# Side-chain substitutions in a nanobody designed against CyaY

## The starting design and its pose

The starting design is a 118-residue nanobody (VHH) modelled against the iron-sulfur cluster assembly protein CyaY from Paraferrimonas. Nothing here is measured: the structures and the effects on binding are computed predictions, best read as plausible estimates.

Target sequence: MTDSEFHQVADDFMNRVEHAIDSNELDIDVDRSGNVMTLEFDDGGQLVLNKQEPLHELWLASKLGASHYQYRGDNKDWFDERNQITLDVVLIDMVDKLSGEALDLS

Starting nanobody: QVKLEESGGGLVQAGGSLRLSCAASGRTFDIAEMGWFRQTPGKERELVAAIQWNDGSTHYADSVKGRFTISRDNAKSTVYLQMNSLKPEDTAVYYCAANLWPRGGSYWGPGTQVTVSS

Predicted structure:
Amino acid sequence: MTDSEFHQVADDFMNRVEHAIDSNELDIDVDRSGNVMTLEFDDGGQLVLNKQEPLHELWLASKLGASHYQYRGDNKDWFDERNQITLDVVLIDMVDKLSGEALDLS
Amino acid sequence: QVKLEESGGGLVQAGGSLRLSCAASGRTFDIAEMGWFRQTPGKERELVAAIQWNDGSTHYADSVKGRFTISRDNAKSTVYLQMNSLKPEDTAVYYCAANLWPRGGSYWGPGTQVTVSS
């Protein structure tokens, strides 16, 4: 994977998350600056998603810890090998826990 | 605003040991995770070891399991990497990384060279 390919698939994912929040009128503030996307919830909770070019990974940080995701071209998803889970599933779960809202990434 | 400083790198013979340290300073609010990564020229940076700050759980690359140990000092916002039974293939620049929450994002240190001679 080249750096350009990495930024393409990473930005596509961040765009998809932002579109889902916007389309469903979720009460989540989205901030994007450079390699960082921050989701801020009503109660002050935050999720931080960060592009990590040296590894071609997306990194997610929250109060509960951090996790690392690699792009799988065959699946067209972001996968955490340490925890055996996709970023889609983790984000849907965390949005539910932090806000009670349903994030639809389909 | 956040600074990571690595120390403990150097030249060592195969079979030897080194201990790396990395301290986070500046506006460090909460650490989610700290870890060690390494890179050789022409290759992608790879995970060596990481520790979650909330429960202390650790993860290691298969290539270093049983030889390297990550540990932390929460009061000093510091992570350590004890490297034993070093091999020439462990030669790399070692980088410390920190995932901070909520407003910290991800930060990298400048790296420290580890060279293992045969």

Residues are numbered sequentially along each chain, not by an antibody scheme. The nanobody lies across several strands of the target and an adjacent helix. Its framework residues F37 and W108 cover target L55 and W59, while framework E44 and R45 meet target H56 and P54. In CDR3, N99 and S106 also rest on target W59, and W101 reaches target Q46, S62 and K63. CDR1 and CDR2 face the target stretch from L64 to H68, along with target R82.

## CDR3 and the target's sheet

Substituting R to F at position 103, in CDR3, leaves predicted affinity for the target about as it is. The arginine only grazes target Q46, and the phenylalanine finds no lasting partner. Elsewhere, binder N54 and W101 gain packing against target L64 and Q46, respectively, while binder R45 loses its backbone hydrogen bond to target P54. The side chain appears to contribute little, and the starting design remains the running best.

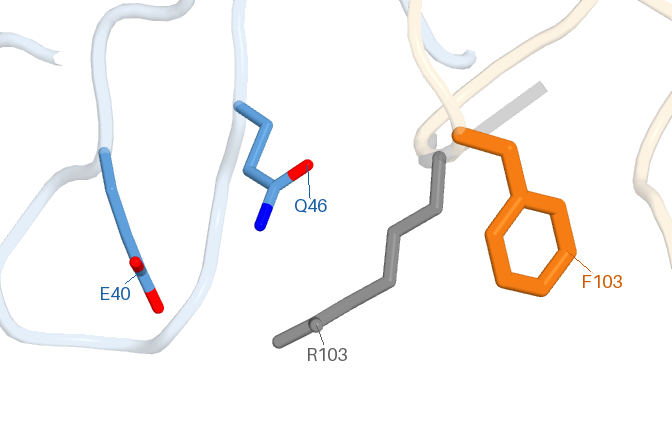
R to F at position 103 beside target E40 and Q46, with the old side chain in gray, the new one in orange and target residues in blue. Here and below, any dashes link polar atoms that lie close in one sampled model; the text goes by what most predictions agree on, which may be fewer bonds.

The mutant with N to I at position 99, also in CDR3, is predicted to bind more strongly than the running best. Isoleucine keeps the asparagine's contacts with target W59 and A66 and adds target H68. Binder F37, R45 and W101 gain contacts with target H68, L55 and A61, respectively, although binder A32 and A97 ease away from target G65 and W59. A branched hydrocarbon probably suits the tryptophan ring and alanine methyl better than an amide, which is costly to remove from water. This mutant becomes the running best.

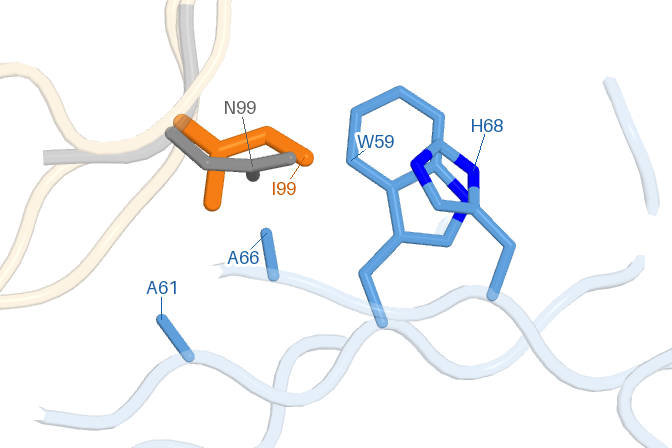
N to I at position 99, with target W59, A61, A66 and H68.

## CDR2 and the target's loops

The modelled effect of A to W at position 50, judged against the running best, is a reduction in binding. The alanine scarcely reaches target R82, whereas tryptophan lies against both R82 and H68 of the target. However, binder E33 loses its salt bridge to that arginine, and binder F37 and R45 lose packing on target H68 and L55. The large ring may disturb a charge pair worth more than the contacts gained.

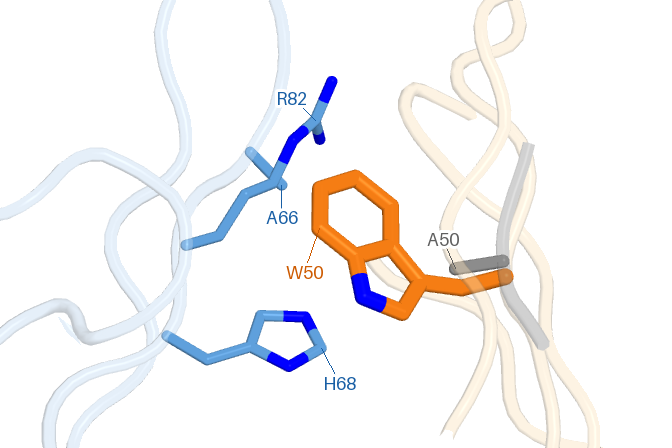
A to W at position 50, with target A66, H68 and R82.

Substituting N to D at position 54 weakens predicted affinity. In the running best, the asparagine brushes the target loop at K63 and L64, and aspartate makes no persistent contact there. No salt bridge forms despite the nearby lysine. So small a change in contacts does not clearly explain the result.

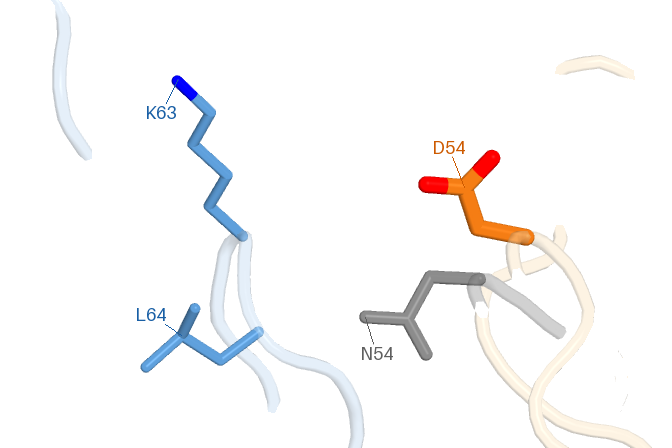
N to D at position 54, with target K63 and L64.

## CDR3 and the region around target R82

With S to M at position 106, in CDR3, the mutant is expected to be a far weaker binder than the running best. The serine hydrogen-bonds to target Q52 and sits against target W59. The mutant cannot be placed reliably on the target, so its contacts are unknown. Methionine lacks the hydroxyl and is much longer, and either difference could matter.

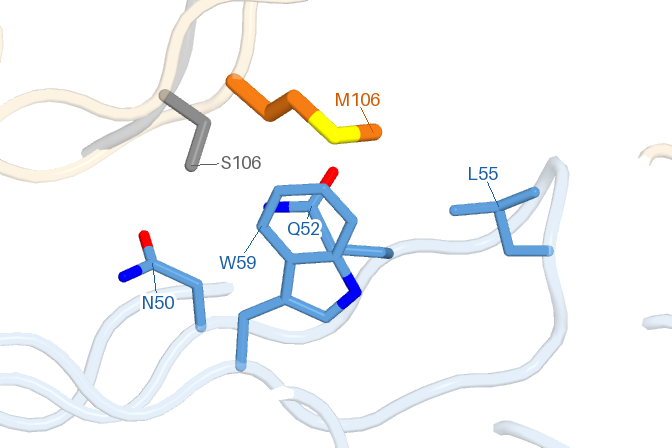
S to M at position 106, with target N50, Q52, L55 and W59.

The combined effect of R to F at position 103 and G to P at position 104 is a reduction in predicted binding. Phenylalanine again has no stable partner, and proline, replacing a glycine with no regular contact, only skims target V36, T38 and V48. Binder W101 loses its hydrogen bond to the backbone of target Q46. Proline may restrict the shape of CDR3 unfavorably, although this pair does not isolate its effect.

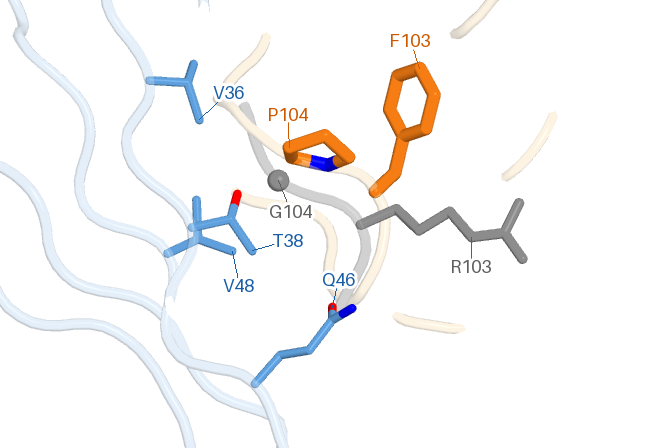
G to P at position 104 and R to F at position 103, with target V36, T38, Q46 and V48.

Substituting E to D at position 33 in CDR1, together with H to F at position 59 in CDR2, greatly weakens predicted affinity. In the running best, the glutamate touches target A66, hydrogen-bonds to target H68 and forms a salt bridge with target R82, against which binder H59 also rests. The mutant has no dependable pose. Aspartate keeps the charge but may be too short to reach the same partners, though the phenylalanine could share responsibility.

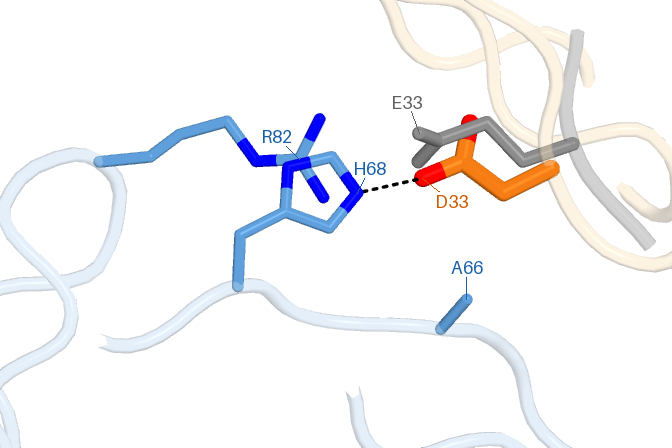
E to D at position 33, with target A66, H68 and R82.

The mutant carrying G to A at position 105, in CDR3, is computed to be the weaker binder. Glycine makes glancing contact with target V36 and N50, which alanine does not maintain. Binder A32 and N54 regain contacts with target G65 and L64, so the contacts offer no clear explanation. The loop may need a backbone conformation that glycine adopts more easily.

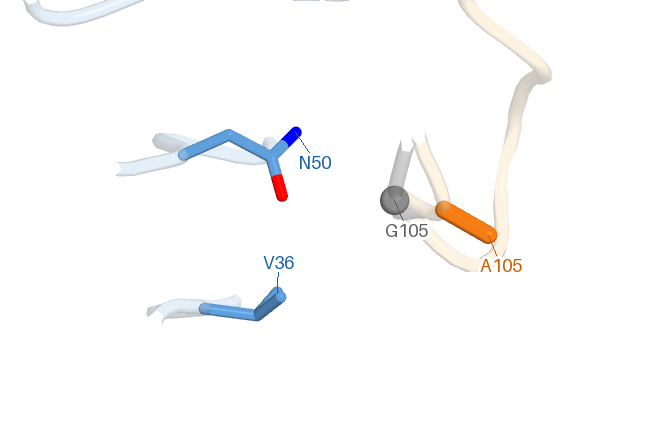
G to A at position 105, with target V36 and N50.

Judged against the running best, H to Q at position 59 with W to Q at position 101 reduces modelled binding. Binder Q59 still rests on target R82. In CDR3, however, the tryptophan spans target Q46, A61, S62 and K63 and hydrogen-bonds to the Q46 backbone, while its replacement keeps only K63. Binder P102 picks up target V48 and S62, but binder S106 loses its hold on target Q52 and W59. Loss of the broad indole surface is a plausible cause, although neither substitution is tested alone.

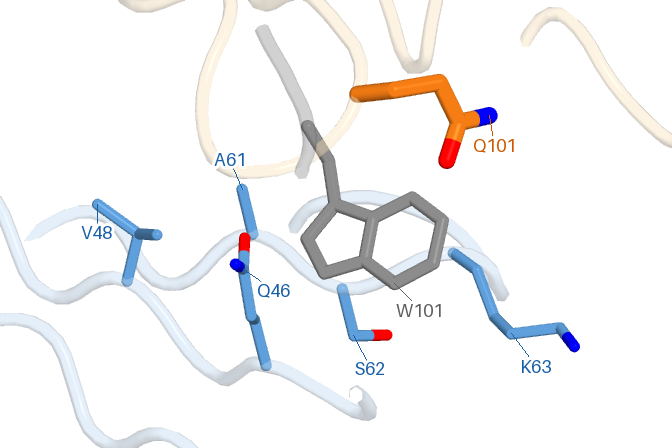
W to Q at position 101, with target Q46, V48, A61, S62 and K63.

## CDR1 and the target strand from G65 to H68

Substituting E to Y at position 33 and A to L at position 97 lowers expected affinity. Tyrosine lies against target W59 and A66, and leucine, at the base of CDR3, turns a marginal contact with that tryptophan into a firm one. The glutamate's bonds to target H68 and R82 disappear, as do the hydrogen bonds from binder R45 and W101 to the target backbone. The added packing apparently fails to repay these polar losses.

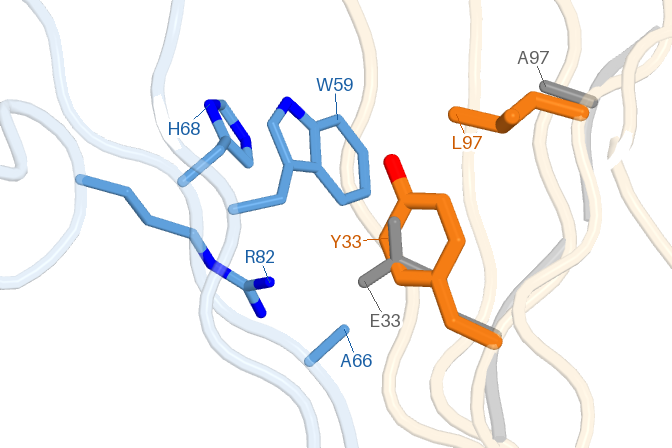
E to Y at position 33 and A to L at position 97, with target W59, A66, H68 and R82.

The mutant with only E to S at position 33 is predicted to bind far more weakly than the running best. No trustworthy pose emerges. Serine is short and neutral, so it presumably cannot bridge target H68 and R82 as glutamate does. Because it is the sole change, the loss can be assigned to this position.

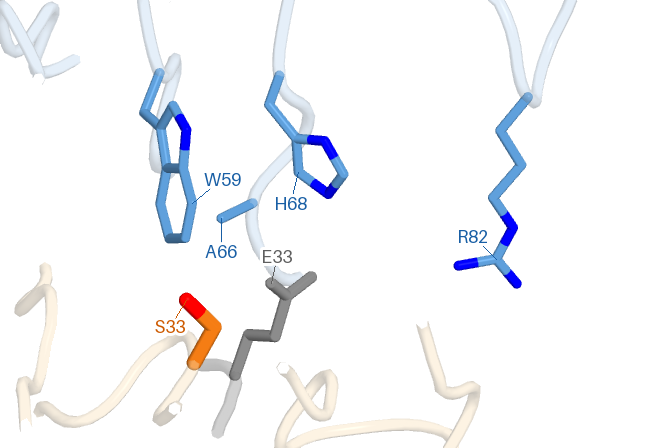
E to S at position 33, with target W59, A66, H68 and R82.

The effect of A to L at position 32 with R to F at position 103 is an improvement in predicted binding. The CDR1 alanine has no consistent contact in the running best, whereas leucine reaches target G65. Phenylalanine remains peripheral, near target Q46 and V48. Binder G104 gains a backbone hydrogen bond to target N50, and binder E33 shifts its packing from target A66 to H68, while binder F37 and Q52 release target H68 and A66. Leucine may cover the surface left open by a glycine's lack of a side chain, but it is not tested alone. Both substitutions pass into the running best.

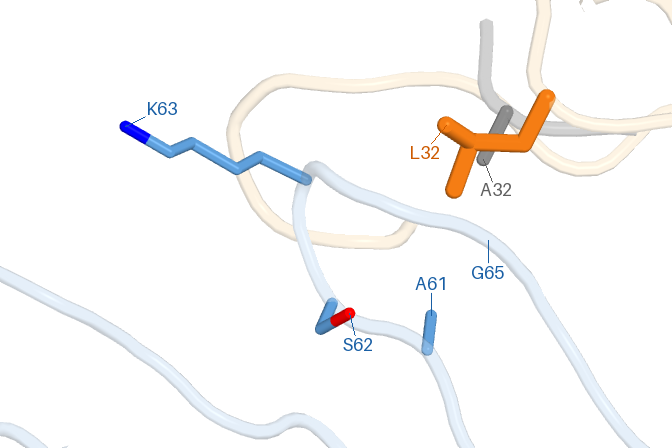
A to L at position 32, with target A61, S62, K63 and G65.

Substituting L to Q at position 32 and E to W at position 33 sharply weakens computed affinity. The mutant has no well-defined placement. It gives up both the leucine over target G65 and the carboxylate that engages target H68 and R82. The result agrees with the earlier losses on replacing binder E33, although the glutamine may also contribute.

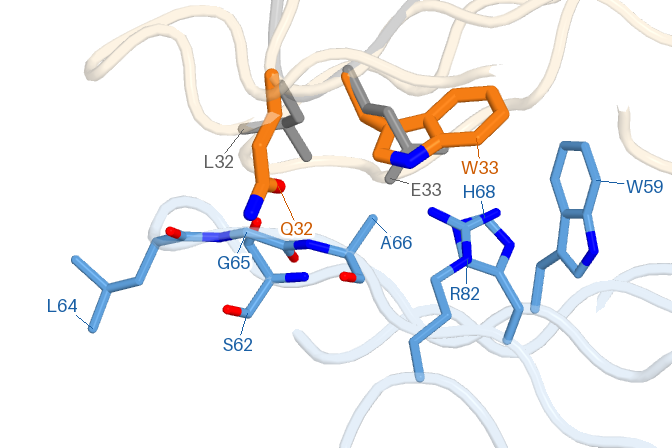
L to Q at position 32 and E to W at position 33, with the mutant laid onto the earlier design's pose beside target W59, S62, L64, G65, A66, H68 and R82.

## Polar contacts with target Q52 and H68

Built from the running best, the mutant with S to A at position 106 is the weaker binder in the prediction. Alanine still sits against target W59 but cannot hydrogen-bond to target Q52, and the backbone bond from binder G104 to target N50 also goes. Since the substitution removes only a hydroxyl, small size alone seems insufficient here.

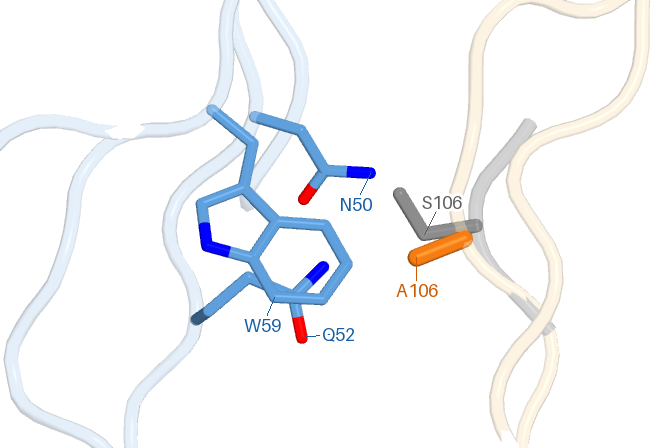
S to A at position 106, with target N50, Q52 and W59.

The modelled effect of E to L at position 33 is a large reduction in binding, and the mutant's position on the target is uncertain. Leucine is roughly the size of glutamate but can supply neither the hydrogen bond to target H68 nor the salt bridge to target R82. This suggests that the site depends on the carboxylate more than on filled space.

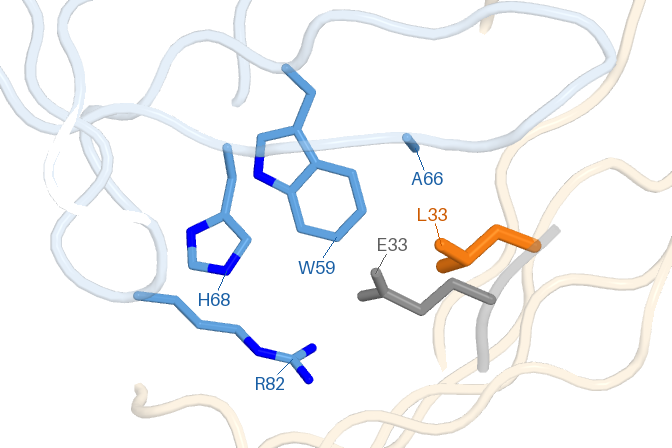
E to L at position 33, with target W59, A66, H68 and R82.

## CDR3 and CDR1 along the edges of the site

Substituting L to V at position 100 and F to D at position 103 improves predicted affinity. Neither leucine nor valine has a sustained target contact. The phenylalanine lightly touches target Q46 and V48, and aspartate brushes only the latter. The contacts do not explain the gain, which might arise from CDR3 conformation or overall charge and cannot be assigned to either substitution. Both are carried forward in the running best.

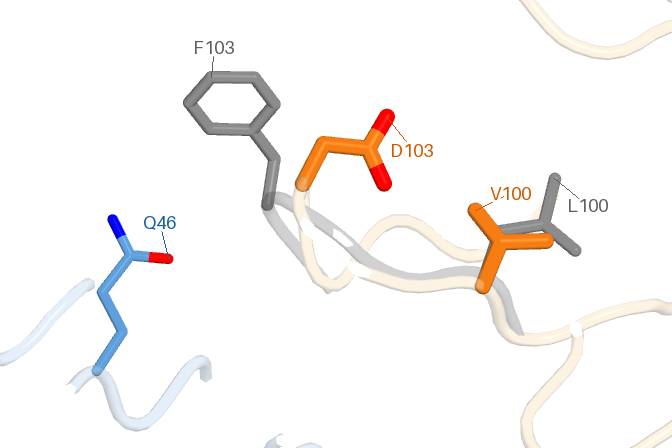
F to D at position 103 and L to V at position 100, with target Q46.

The mutant combining G to P at position 104 with S to A at position 106 is expected to bind far more weakly than the running best. Proline settles on target V48, where glycine only grazes target V48, N50 and A61. Alanine keeps target W59 but again forfeits the hydrogen bond to target Q52. The drop exceeds that for the alanine alone in the previous running best, suggesting that proline adds a cost.

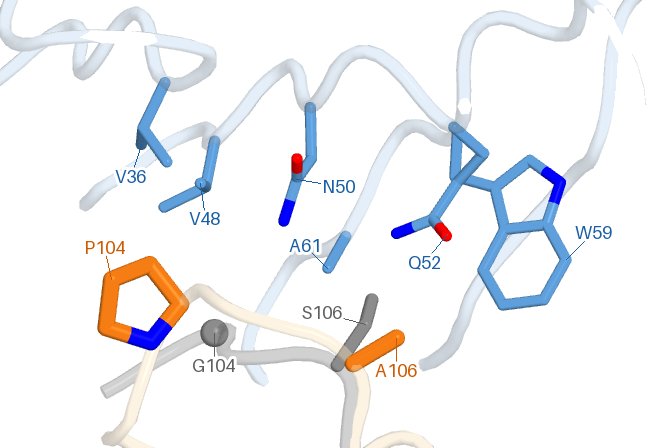
S to A at position 106 and G to P at position 104, with target V36, V48, N50, Q52, W59 and A61.

The joint effect of L to F at position 32 and S to D at position 106 is a large reduction in computed binding. With no reliable pose, any explanation is tentative. Phenylalanine may fit over target G65 less well than leucine, and aspartate would put a charge beside target W59 in place of the hydroxyl that bonds to target Q52.

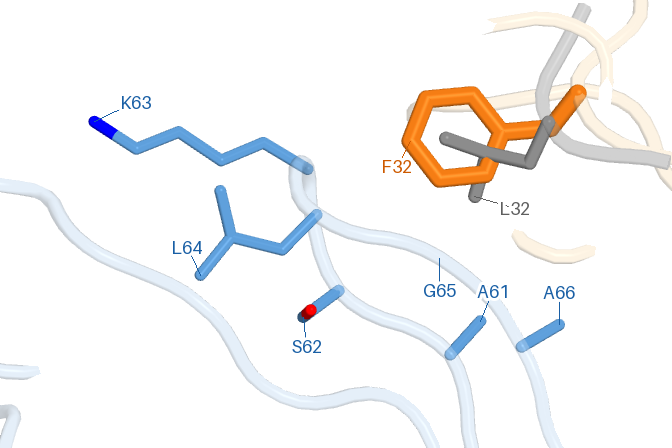
L to F at position 32, with target A61, S62, K63, L64, G65 and A66.

Substituting G to P at position 104 on its own weakens predicted affinity. Proline again makes firmer contact with target V48 than glycine does, while binder R45 loses its packing on target L55. Every mutant with this proline fares worse, which suggests that CDR3 needs the backbone freedom or amide hydrogen of glycine more than the extra contact. The running best is unchanged.

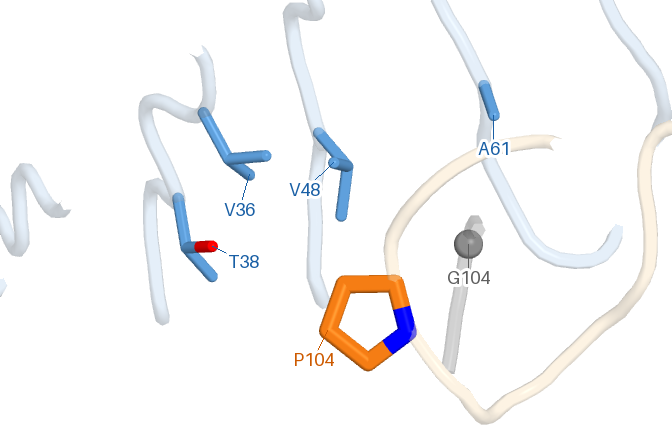
G to P at position 104, with target V36, T38, V48 and A61.

## The whole interface

The best design overall carries A to L at position 32, N to I at position 99, L to V at position 100 and R to D at position 103. It is predicted to bind far better than the starting design, and its interface is modelled with confidence.

Final nanobody: QVKLEESGGGLVQAGGSLRLSCAASGRTFDILEMGWFRQTPGKERELVAAIQWNDGSTHYADSVKGRFTISRDNAKSTVYLQMNSLKPEDTAVYYCAAIVWPDGGSYWGPGTQVTVSS

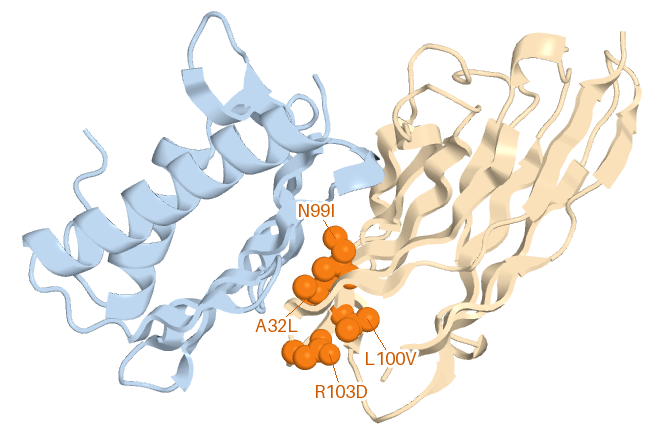
The whole final complex, with the target in pale blue, the binder in pale orange and the side chains that differ from the start as orange spheres.

The predictions favor a binder that covers target L55, W59 and A66 with hydrophobic side chains. Binder F37, W108 and I99 do this, with isoleucine preferred to asparagine at position 99. Framework E44 and R45 hold the neighboring target H56 and P54, although no framework position is varied. Binder W101 across target Q46 and A61 to K63, and binder L32 over target G65, also appear favorable, on evidence from paired substitutions. Binder positions 100 and 103 make little contact and leave room for change, with valine and aspartate the best combination tried.

Around that core, the predictions favor specific polar groups: glutamate at binder position 33 for target H68 and R82, and serine at binder position 106 for target Q52. They argue against replacing either, against tryptophan at binder position 50 or aspartate at 54, and against stiffening CDR3 at G104 or G105. On this target, added packing is favored mainly when it leaves those polar contacts and the loop's glycines intact.